Target, a multi-ubiquitin domain-containing protein: MASGFQRGKKRTPKLEGRGQLESVEREGPFKEWLGMPDLYRYTLVVDGTTYSYQTEDAELPVSVGDRVVFRYKETRAGNWVDRNSLGVAIDPSTYQRDS

Starting antibody Fv: VH: EVQLVESGGGLVQPGGSLRLSCAASGFLMNGDIMNWVRQAPGKGLEWVGEILPKVLNSTTHYAESVKGRFTISRDDSKNSLYLQMNSLKTEDTAVYYCARLKVTQDSDNKVRFIMDPWGQGTTVTVSS VL: DIVMTQTPLSLSVTPGQPASISCKSSQSLLDGDGFQQLNWVLQKPGQSPQRLIYEGSKRFSGVPDRFSGSGSGTDFTLKISRVEAEDVGVYYCMQTLTPLTFGQGTKLEIK

Modelled complex:
């Protein structure tokens, strides 16, 4: 590969997550080392898997017991949820399975 | 003020044991990767080991030179990091620093790893 | 392990003159989010290491702008545009892509 184009393409892929939100722990606000605004870190357990979610908001748009949907990536420091991707799953196709 | 303070250093004979502590203040360390780094007299910095956050089961990794003899632990409820050193050798003589690798996510959803702060160090002397 | 190689190991500089330190890694330090996981720290005589540069080129708050980092992949440089007496100490490069490894250090002295 002469271009080096593919050598610089070490992106962490974005993955789609969904499931039942089983627990939430909130920490913060964190002090900023780089001039970033104060943030809250949430530890989410969704269908038995642990995710980290960091946001400026002191409250989440979801509650324990909701079925949730989000995007995330895997890192050496865990699974990190993309900001503003976390929401309640509303899927009309789930009702088609009752037949 | 964000700060790390090590303690527990001292003089010990070869084959002995010593437990170092590192107390964090001004931040909660439970989401961060914590490290021990040492410096032998007149030598450069040498990584000793790391402990990952609780969400990664506080998994530890060690330099080959200390593996099997040193154990890193964390107690997030006390905001403290520990280094248990067993079977000490004279080559373990060093100043021991704890240091935080802060893990955070920026506004573009990129995960950043920021090395700050460093502790002030505690001296371990292994001598007969 | 990622091996970090610094050159020179010792540097003697007249006050007001520039200094340049090279750091080479055995593997690319570019992470999955596009950050160079390369740091520079300074250890002044009798002190603990102190932060200077992160992500290859970014200064920590409070670091004078005469310090600049550059480079990417495996080749990195720390430059001091005008060396001052307070800059004396040992400079280390350090990678954070995997468990930490350090360069051998570069001792900066004033002549």
């Amino acid at each position: 590969m002469a271009s080096g184009f593919q050598r610089g393409k070490k992106r962490t892929p974005k993955l789609e997550g969904r499931g039942q939100l089983e627990s939430v722990e909130r920490e913060g606000p964190f002090k900023e080392w780089l001039g970033m605004p104060d943030l809250y870190r949430y530890t989410l357990v969704v269908d038995g898997t642990t995710y980290s979610y960091q946001t400026e908001d002191a409250e989440l748009p979801v509650s324990v017991g909701d079925r949730v949907v989000f995007r995330y990536k895997e890192t050496r420091a865990g699974n990190w949820v993309d900001r503003n991707s976390l929401g309640v799953a509303i899927d009309p196709s789930t009702y088609q399975r009752d037949s | 003020e964000v700060q790390l303070v090590e303690s527990g250093g001292g003089l010990v004979q070869p084959g002995g044991s010593l437990r170092l502590s590192c107390a964090a203040s001004g931040f909660l360390m439970n989401g961060d990767i914590m490290n021990w780094v040492r410096q032998a007299p007149g030598k450069g910095l040498e990584w000793v080991g790391e402990i990952l956050p609780k969400v990664l089961n506080s998994t530890t990794h060690y330099a080959e030179s200390v593996k099997g003899r040193f154990t890193i632990s964390r107690d997030d409820s006390k905001n403290s990091l520990y280094l248990q050193m067993n079977s000490l050798k004279t080559e373990d003589t060093a100043v021991y620093y704890c240091a935080r690798l802060k893990v955070t996510q920026d506004s573009d959803n990129k995960v950043r790893f920021i090395m700050d702060p460093w502790g002030q160090g505690t001296t371990v002397t292994v001598s007969s | 392990d990622i091996v970090m190689t610094q050159t020179p190991l010792s540097l003697s500089v007249t006050p007001g003159q520039p200094a340049s330190i090279s750091c080479k890694s055995s593997q690319s330090l570019l992470d999955g989010d596009g950050f160079q996981q390369l740091n520079w720290v300074l250890q002044k005589p009798g002190q603990s290491p102190q932060r200077l540069i992160y992500e290859g080129s970014k200064r920590f708050s409070g670091v004078p702008d005469r310090f600049s980092g550059s480079g990417s992949g495996t080749d990195f440089t720390l430059k001091i545009s005008r060396v001052e007496a307070e800059d004396v100490g040992v400079y280390y490069c350090m990678q954070t892509l995997t468990p930490l490894t350090f360069g051998q250090g570069t001792k900066l002295e004033i002549k």

Binder residues carry H: or L: for the heavy or light chain, target residues have no prefix, and numbering is sequential along each chain. The site spans several strands and their adjoining loops. CDR-H3 lies against Thr75, Arg76, Ala77 and Trp80 and hydrogen-bonds to Arg41, Gln54 and Arg83, while salt bridges join H:Glu50 to Arg76 and L:Asp33 to Lys73. All structures and outcomes here are model predictions, untested by experiment.

The first trial pairs L:G32A with L:D33N in CDR-L1, where the glycine makes a backbone-to-backbone hydrogen bond with Thr12 and the aspartate holds Lys73. In predicted binding, this is a step backward from the parent sequence, meaning the best design so far. The variant cannot be placed reliably on the target, so loss of the salt bridge is only a plausible cause. Neither mutation is kept.

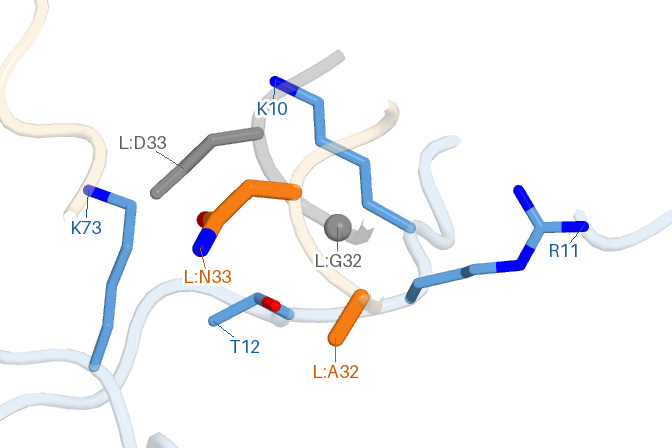
L:G32A and L:D33N near Thr12 and Lys73, with old side chains gray, new ones orange and target residues blue. Throughout, dashed lines are the polar contacts of just the one model drawn; only those that persist from model to model count as bonds in the text.

Next come H:K102E in CDR-H3 and L:D31F in CDR-L1. The lysine grazes Glu32 and Trp33, and the aspartate just reaches Lys10. Predicted affinity decreases, and the pair is dropped. Again there is no dependable structure to inspect, though an acid beside Glu32 or the loss of one near Lys10 could be unfavorable.

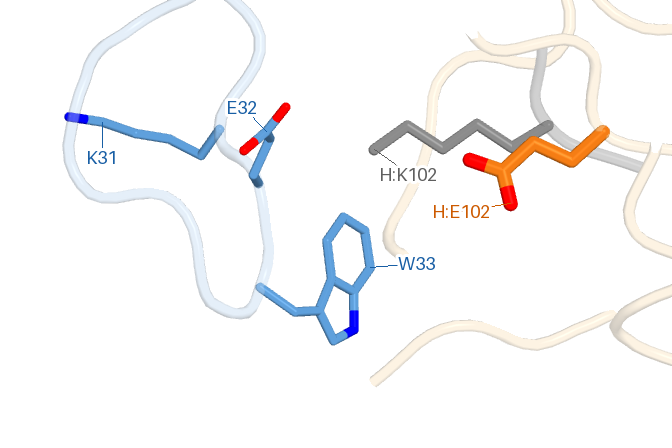
H:K102E beside Lys31, Glu32 and Trp33.

The third trial combines H:V55H, at a CDR-H2 valine resting on Thr50, with L:D31Y, at the same aspartate near Lys10. The modelled interface binds worse, so the parent sequence stands. The binding geometry is too uncertain to explain why. Both aromatic replacements of L:Asp31 accompany a loss, but neither is tried alone.

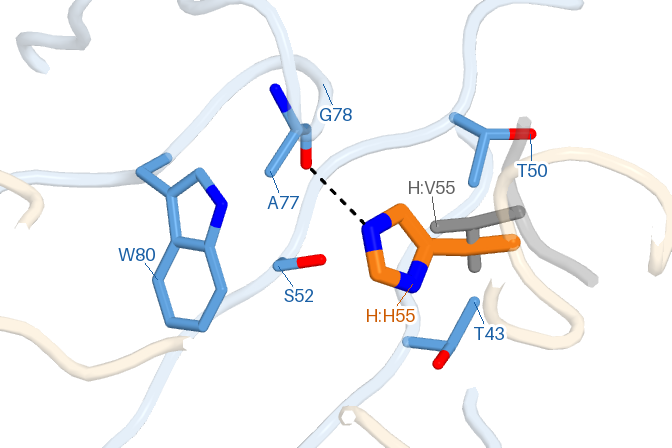
H:V55H with Thr43, Thr50 and Ala77.

Trial four makes H:T104F and H:S107Y in CDR-H3. The threonine hydrogen-bonds to Gln54, and the serine brushes Arg83. Recognition of the target is predicted to be better, and both mutations are carried forward. H:Phe104 lies against Trp33, Leu34 and Met36, and H:Tyr107 against Met36 and Pro37. H:Ile114 also gains Trp33 and H:Gln105 packs against Arg83, although H:Gly31 loses its backbone bond to Arg41. Covering this largely nonpolar loop probably outweighs the lost hydrogen bonds, but this trial cannot divide the credit between the rings.

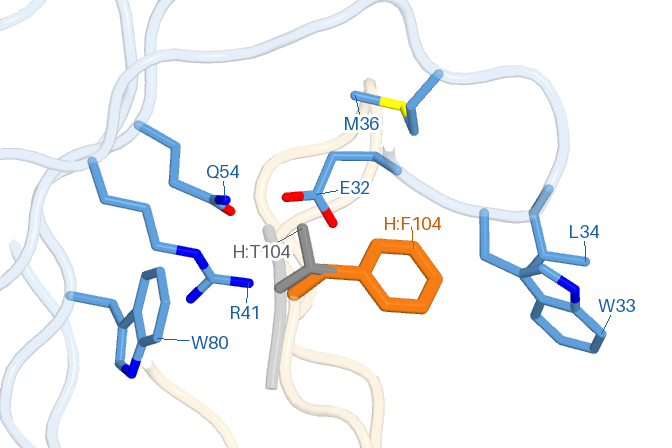
H:T104F among Trp33, Leu34, Met36 and Gln54.

H:F113Y adds a hydroxyl to the CDR-H3 ring that sits on Arg76 and Ala77. In computed binding, it improves on the parent sequence and is retained. The tyrosine keeps the same partners, and the framework residue L:Tyr54 now meets Leu34. A more polar ring may suit an arginine neighbor, but the local contacts do not explain the gain.

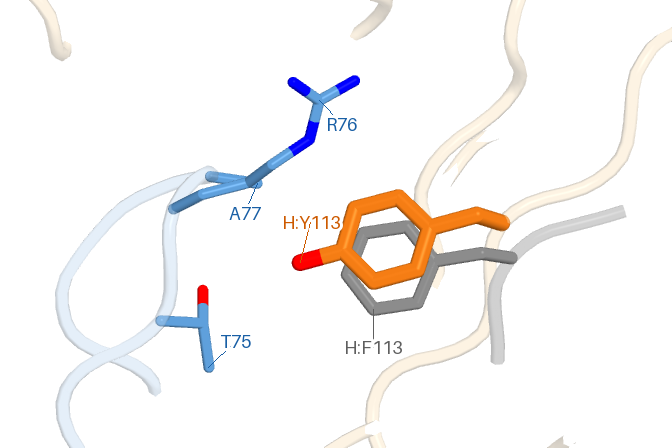
H:F113Y alongside Thr75, Arg76 and Ala77.

Trial six brings together H:K110W and L:G32Q. The CDR-H3 lysine skims Arg11 and Lys73, while the glycine has its backbone bond to Thr12. Expected affinity falls sharply, and both are discarded. The tryptophan finds no stable partner, and the glutamine loses the backbone bond, only grazing Thr12, Lys73 and Glu74. H:Phe104 leaves Leu34 and Met36, and H:Lys102 trades Trp33 packing for a bond to the Glu32 backbone. Glycine may permit a conformation that CDR-L1 needs, which would also fit the first trial, though neither isolates it.

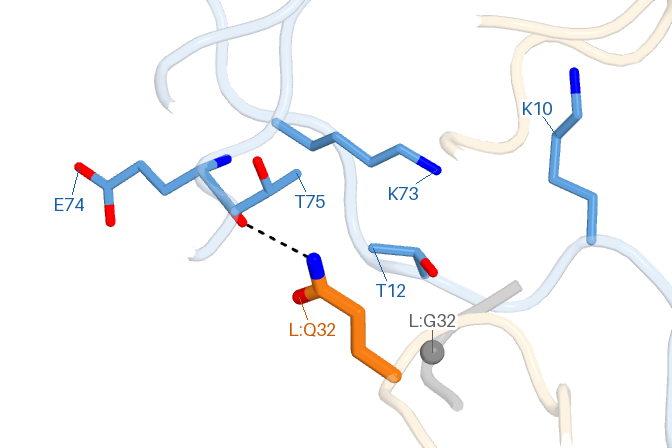
L:G32Q near Thr12, Lys73 and Glu74.

The seventh trial couples the reversion H:F104T with H:N109D, also in CDR-H3. The phenylalanine covers Trp33, Leu34 and Met36; the asparagine rests on Asp82 and hydrogen-bonds with Lys73 and Arg83. The interface is predicted to bind far worse, leaving the parent sequence in place. Threonine regains Gln54 but gives up the nonpolar loop, and neighboring contacts with Trp33 and Leu34 go too. H:Asp109 keeps the hydrogen bonds but puts a negative charge beside Asp82. Lost packing and repulsion may both contribute.

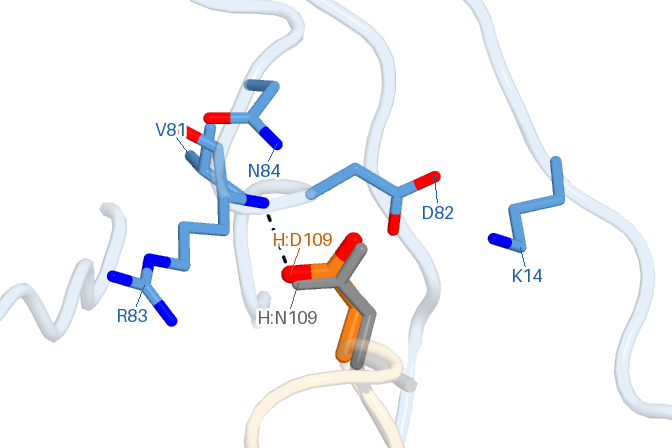
H:N109D with Val81, Asp82 and Arg83.

Trial eight introduces H:M29R and H:K102H. The CDR-H1 methionine has no consistent target contact. The lysine by now lies against Glu32 and Trp33, forming a salt bridge with Glu32 but sitting close to the positive Arg41. Modelled recognition is better, and both mutations join the parent sequence. H:His102 hydrogen-bonds to Glu32, while H:Arg29 only just reaches Glu27. H:Phe104 picks up Glu32, and H:Phe27 replaces H:Leu28 on Phe30. A largely neutral histidine may satisfy Glu32 without repelling Arg41, although the arginine's contribution cannot be separated.

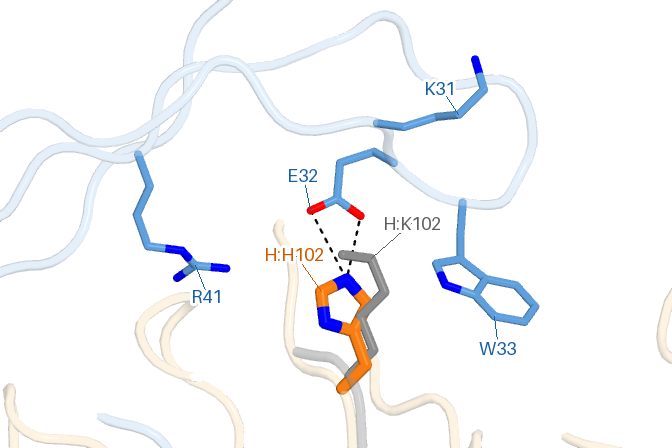
H:K102H beside Glu32, Trp33 and Arg41.

H:V55S and H:F104K follow. The valine contacts Thr43 and Thr50, and the phenylalanine spans Glu32, Trp33 and Leu34. For predicted binding this is a large step backward, and neither is adopted. Serine keeps only Thr50, and lysine holds Glu32 and Trp33 but not Leu34. Some new hydrogen bonds appear elsewhere, but H:Gln105 loses its bond to Gln54 and H:Phe27 leaves Phe30. Reduced hydrophobic packing at either mutated position is a likely cause.

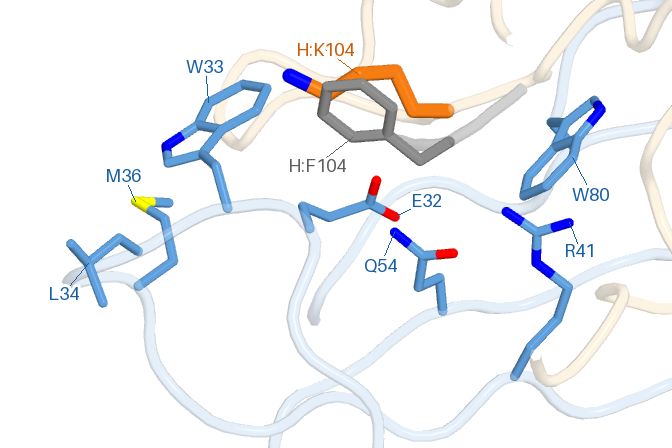
H:F104K among Glu32, Trp33, Leu34 and Arg41.

The tenth trial makes L:G34W in CDR-L1 and L:P99D in CDR-L3, where the old residues lightly touch Arg11 and Arg76, respectively. Computed affinity is roughly maintained, and the parent sequence is unchanged. The tryptophan lies along Arg11 and bonds to the Lys9 backbone, while the aspartate stays at the fringe of Arg76. Either these peripheral contacts add little or the mutations offset each other.

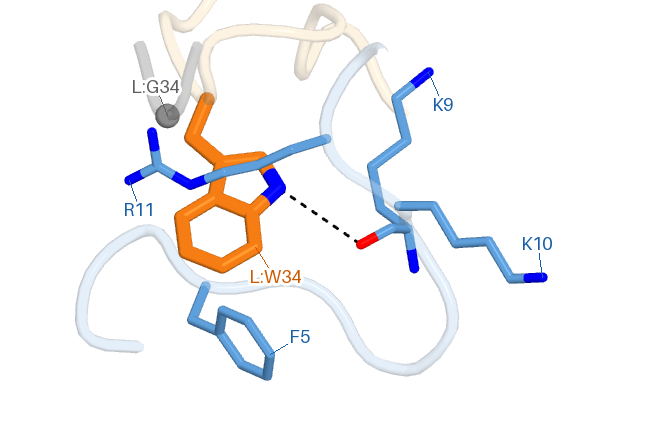
L:G34W near Lys9, Lys10 and Arg11.

H:Y107W enlarges the ring lying on Met36 and Pro37. The interface is expected to bind about as well as before, so tyrosine stays. Tryptophan contacts the same residues, and H:Asn30 gains a hydrogen bond to Thr43. Tyrosine probably already covers the useful surface.

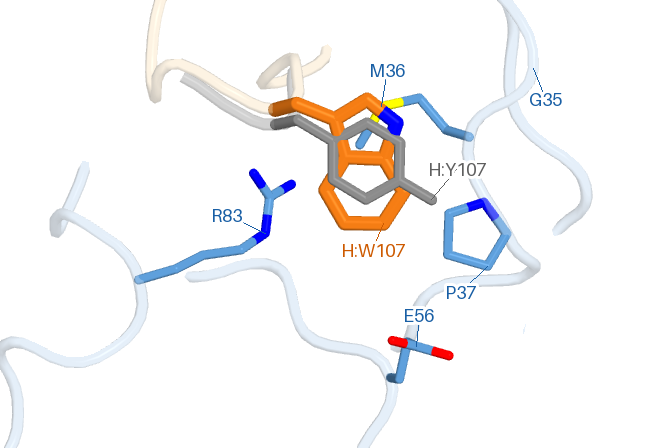
H:Y107W with Met36 and Pro37.

Trial twelve, H:H102N, replaces the histidine bonded to Glu32. Predicted recognition is essentially intact, and the parent sequence keeps histidine. Asparagine rests on Trp33 instead, while CDR-H1 gains contacts, including a salt bridge from H:Asp32 to Arg41. The bond to Glu32 thus looks replaceable. Taken with the lysine and glutamate variants, this suggests that a neutral residue suits a position between opposite charges.

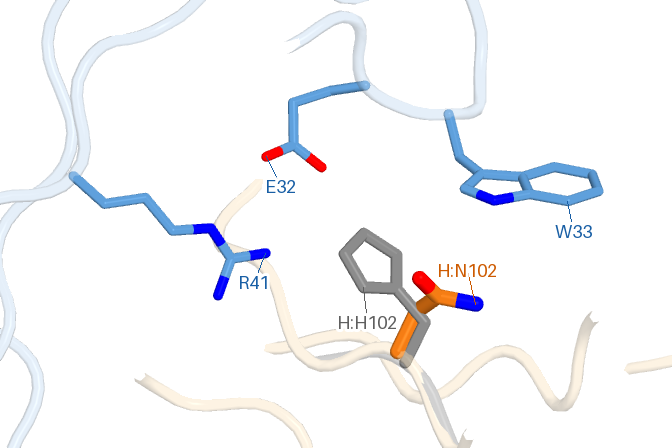
H:H102N beside Glu32, Trp33 and Arg41.

H:F104Q puts an amide in place of the ring spanning Glu32, Trp33 and Leu34. In modelled binding it is a step back, and it is not kept. Glutamine still contacts Glu32 and Trp33, even bonding to the Trp33 backbone, but it loses Leu34, and H:Asp116 comes off Trp33. As a lone mutation, it shows that the phenylalanine matters in its own right, probably through its broad nonpolar face.

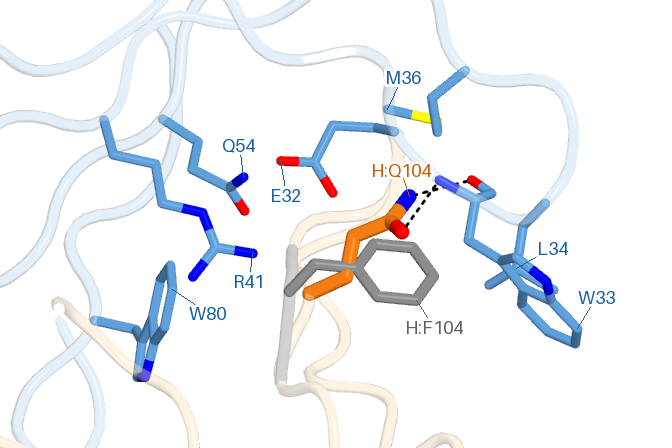
H:F104Q among Glu32, Trp33 and Leu34.

H:Q105S shortens a CDR-H3 residue that lies against Trp80 and Arg83, bonds to the Val81 backbone, and uses its own backbone to bond with Gln54 and Arg83. Predicted affinity holds about level, and glutamine remains. Serine preserves its backbone bonds and the Trp80 contact, losing Val81 but adding a side-chain bond to Arg83. The main chain seems to do much of the work here.

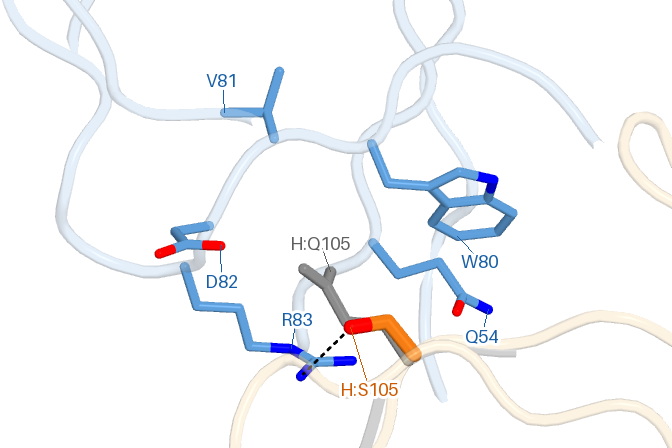
H:Q105S with Gln54, Trp80, Val81 and Arg83.

Trial fifteen combines H:R29P, at the arginine grazing Glu27, with H:F104H, at the ring on Glu32, Trp33 and Leu34. The interface is computed to bind worse, and the pair is set aside. Proline makes no lasting contact, histidine misses Trp33, and H:Leu28 takes over Phe30 from H:Phe27. The smaller, more polar ring may cover the loop less well, though proline could also be reshaping CDR-H1.

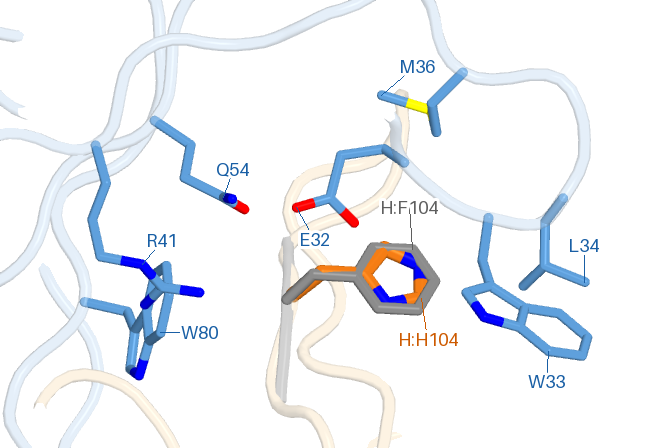
H:F104H near Glu32, Trp33 and Leu34.

The best design carries H:M29R, H:K102H, H:T104F, H:S107Y and H:F113Y. It has a confidently modelled interface and is predicted to bind far better than the starting Fv.

Its sequence: VH: EVQLVESGGGLVQPGGSLRLSCAASGFLRNGDIMNWVRQAPGKGLEWVGEILPKVLNSTTHYAESVKGRFTISRDDSKNSLYLQMNSLKTEDTAVYYCARLHVFQDYDNKVRYIMDPWGQGTTVTVSS VL: DIVMTQTPLSLSVTPGQPASISCKSSQSLLDGDGFQQLNWVLQKPGQSPQRLIYEGSKRFSGVPDRFSGSGSGTDFTLKISRVEAEDVGVYYCMQTLTPLTFGQGTKLEIK

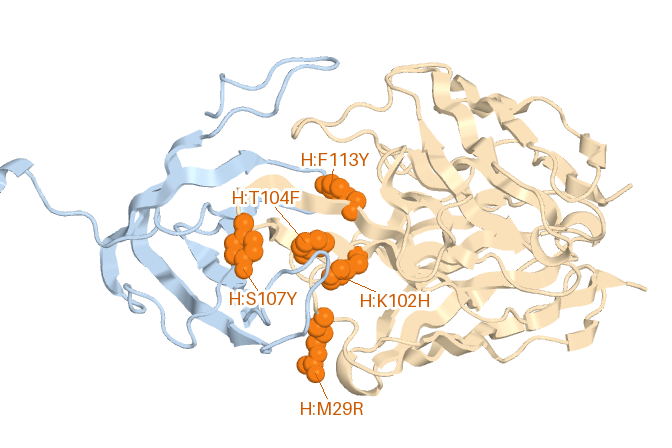
The whole final complex, with the target pale blue, the binder pale orange and side chains that differ from the start as orange spheres.

Against this target, the predictions favor a CDR-H3 that covers the loop from Glu32 to Pro37. The clearest preference is phenylalanine at H:104, accompanied by tyrosine or tryptophan at H:107 and a neutral polar residue at H:102. Tyrosine is preferred to phenylalanine at H:113, over Arg76 and Ala77, while H:105 accepts glutamine or serine with its backbone bonds intact. The best design also retains H:Val103 and H:Val111 on Trp80 and the salt bridges from H:Glu50 and L:Asp33.

The predictions argue most directly against polar or charged replacements of H:Phe104. On the weaker evidence of paired mutations, they also discourage acids beside Glu32 or Asp82, polar substitutes for H:Val55, and changes to L:Asp31, L:Gly32 or L:Asp33.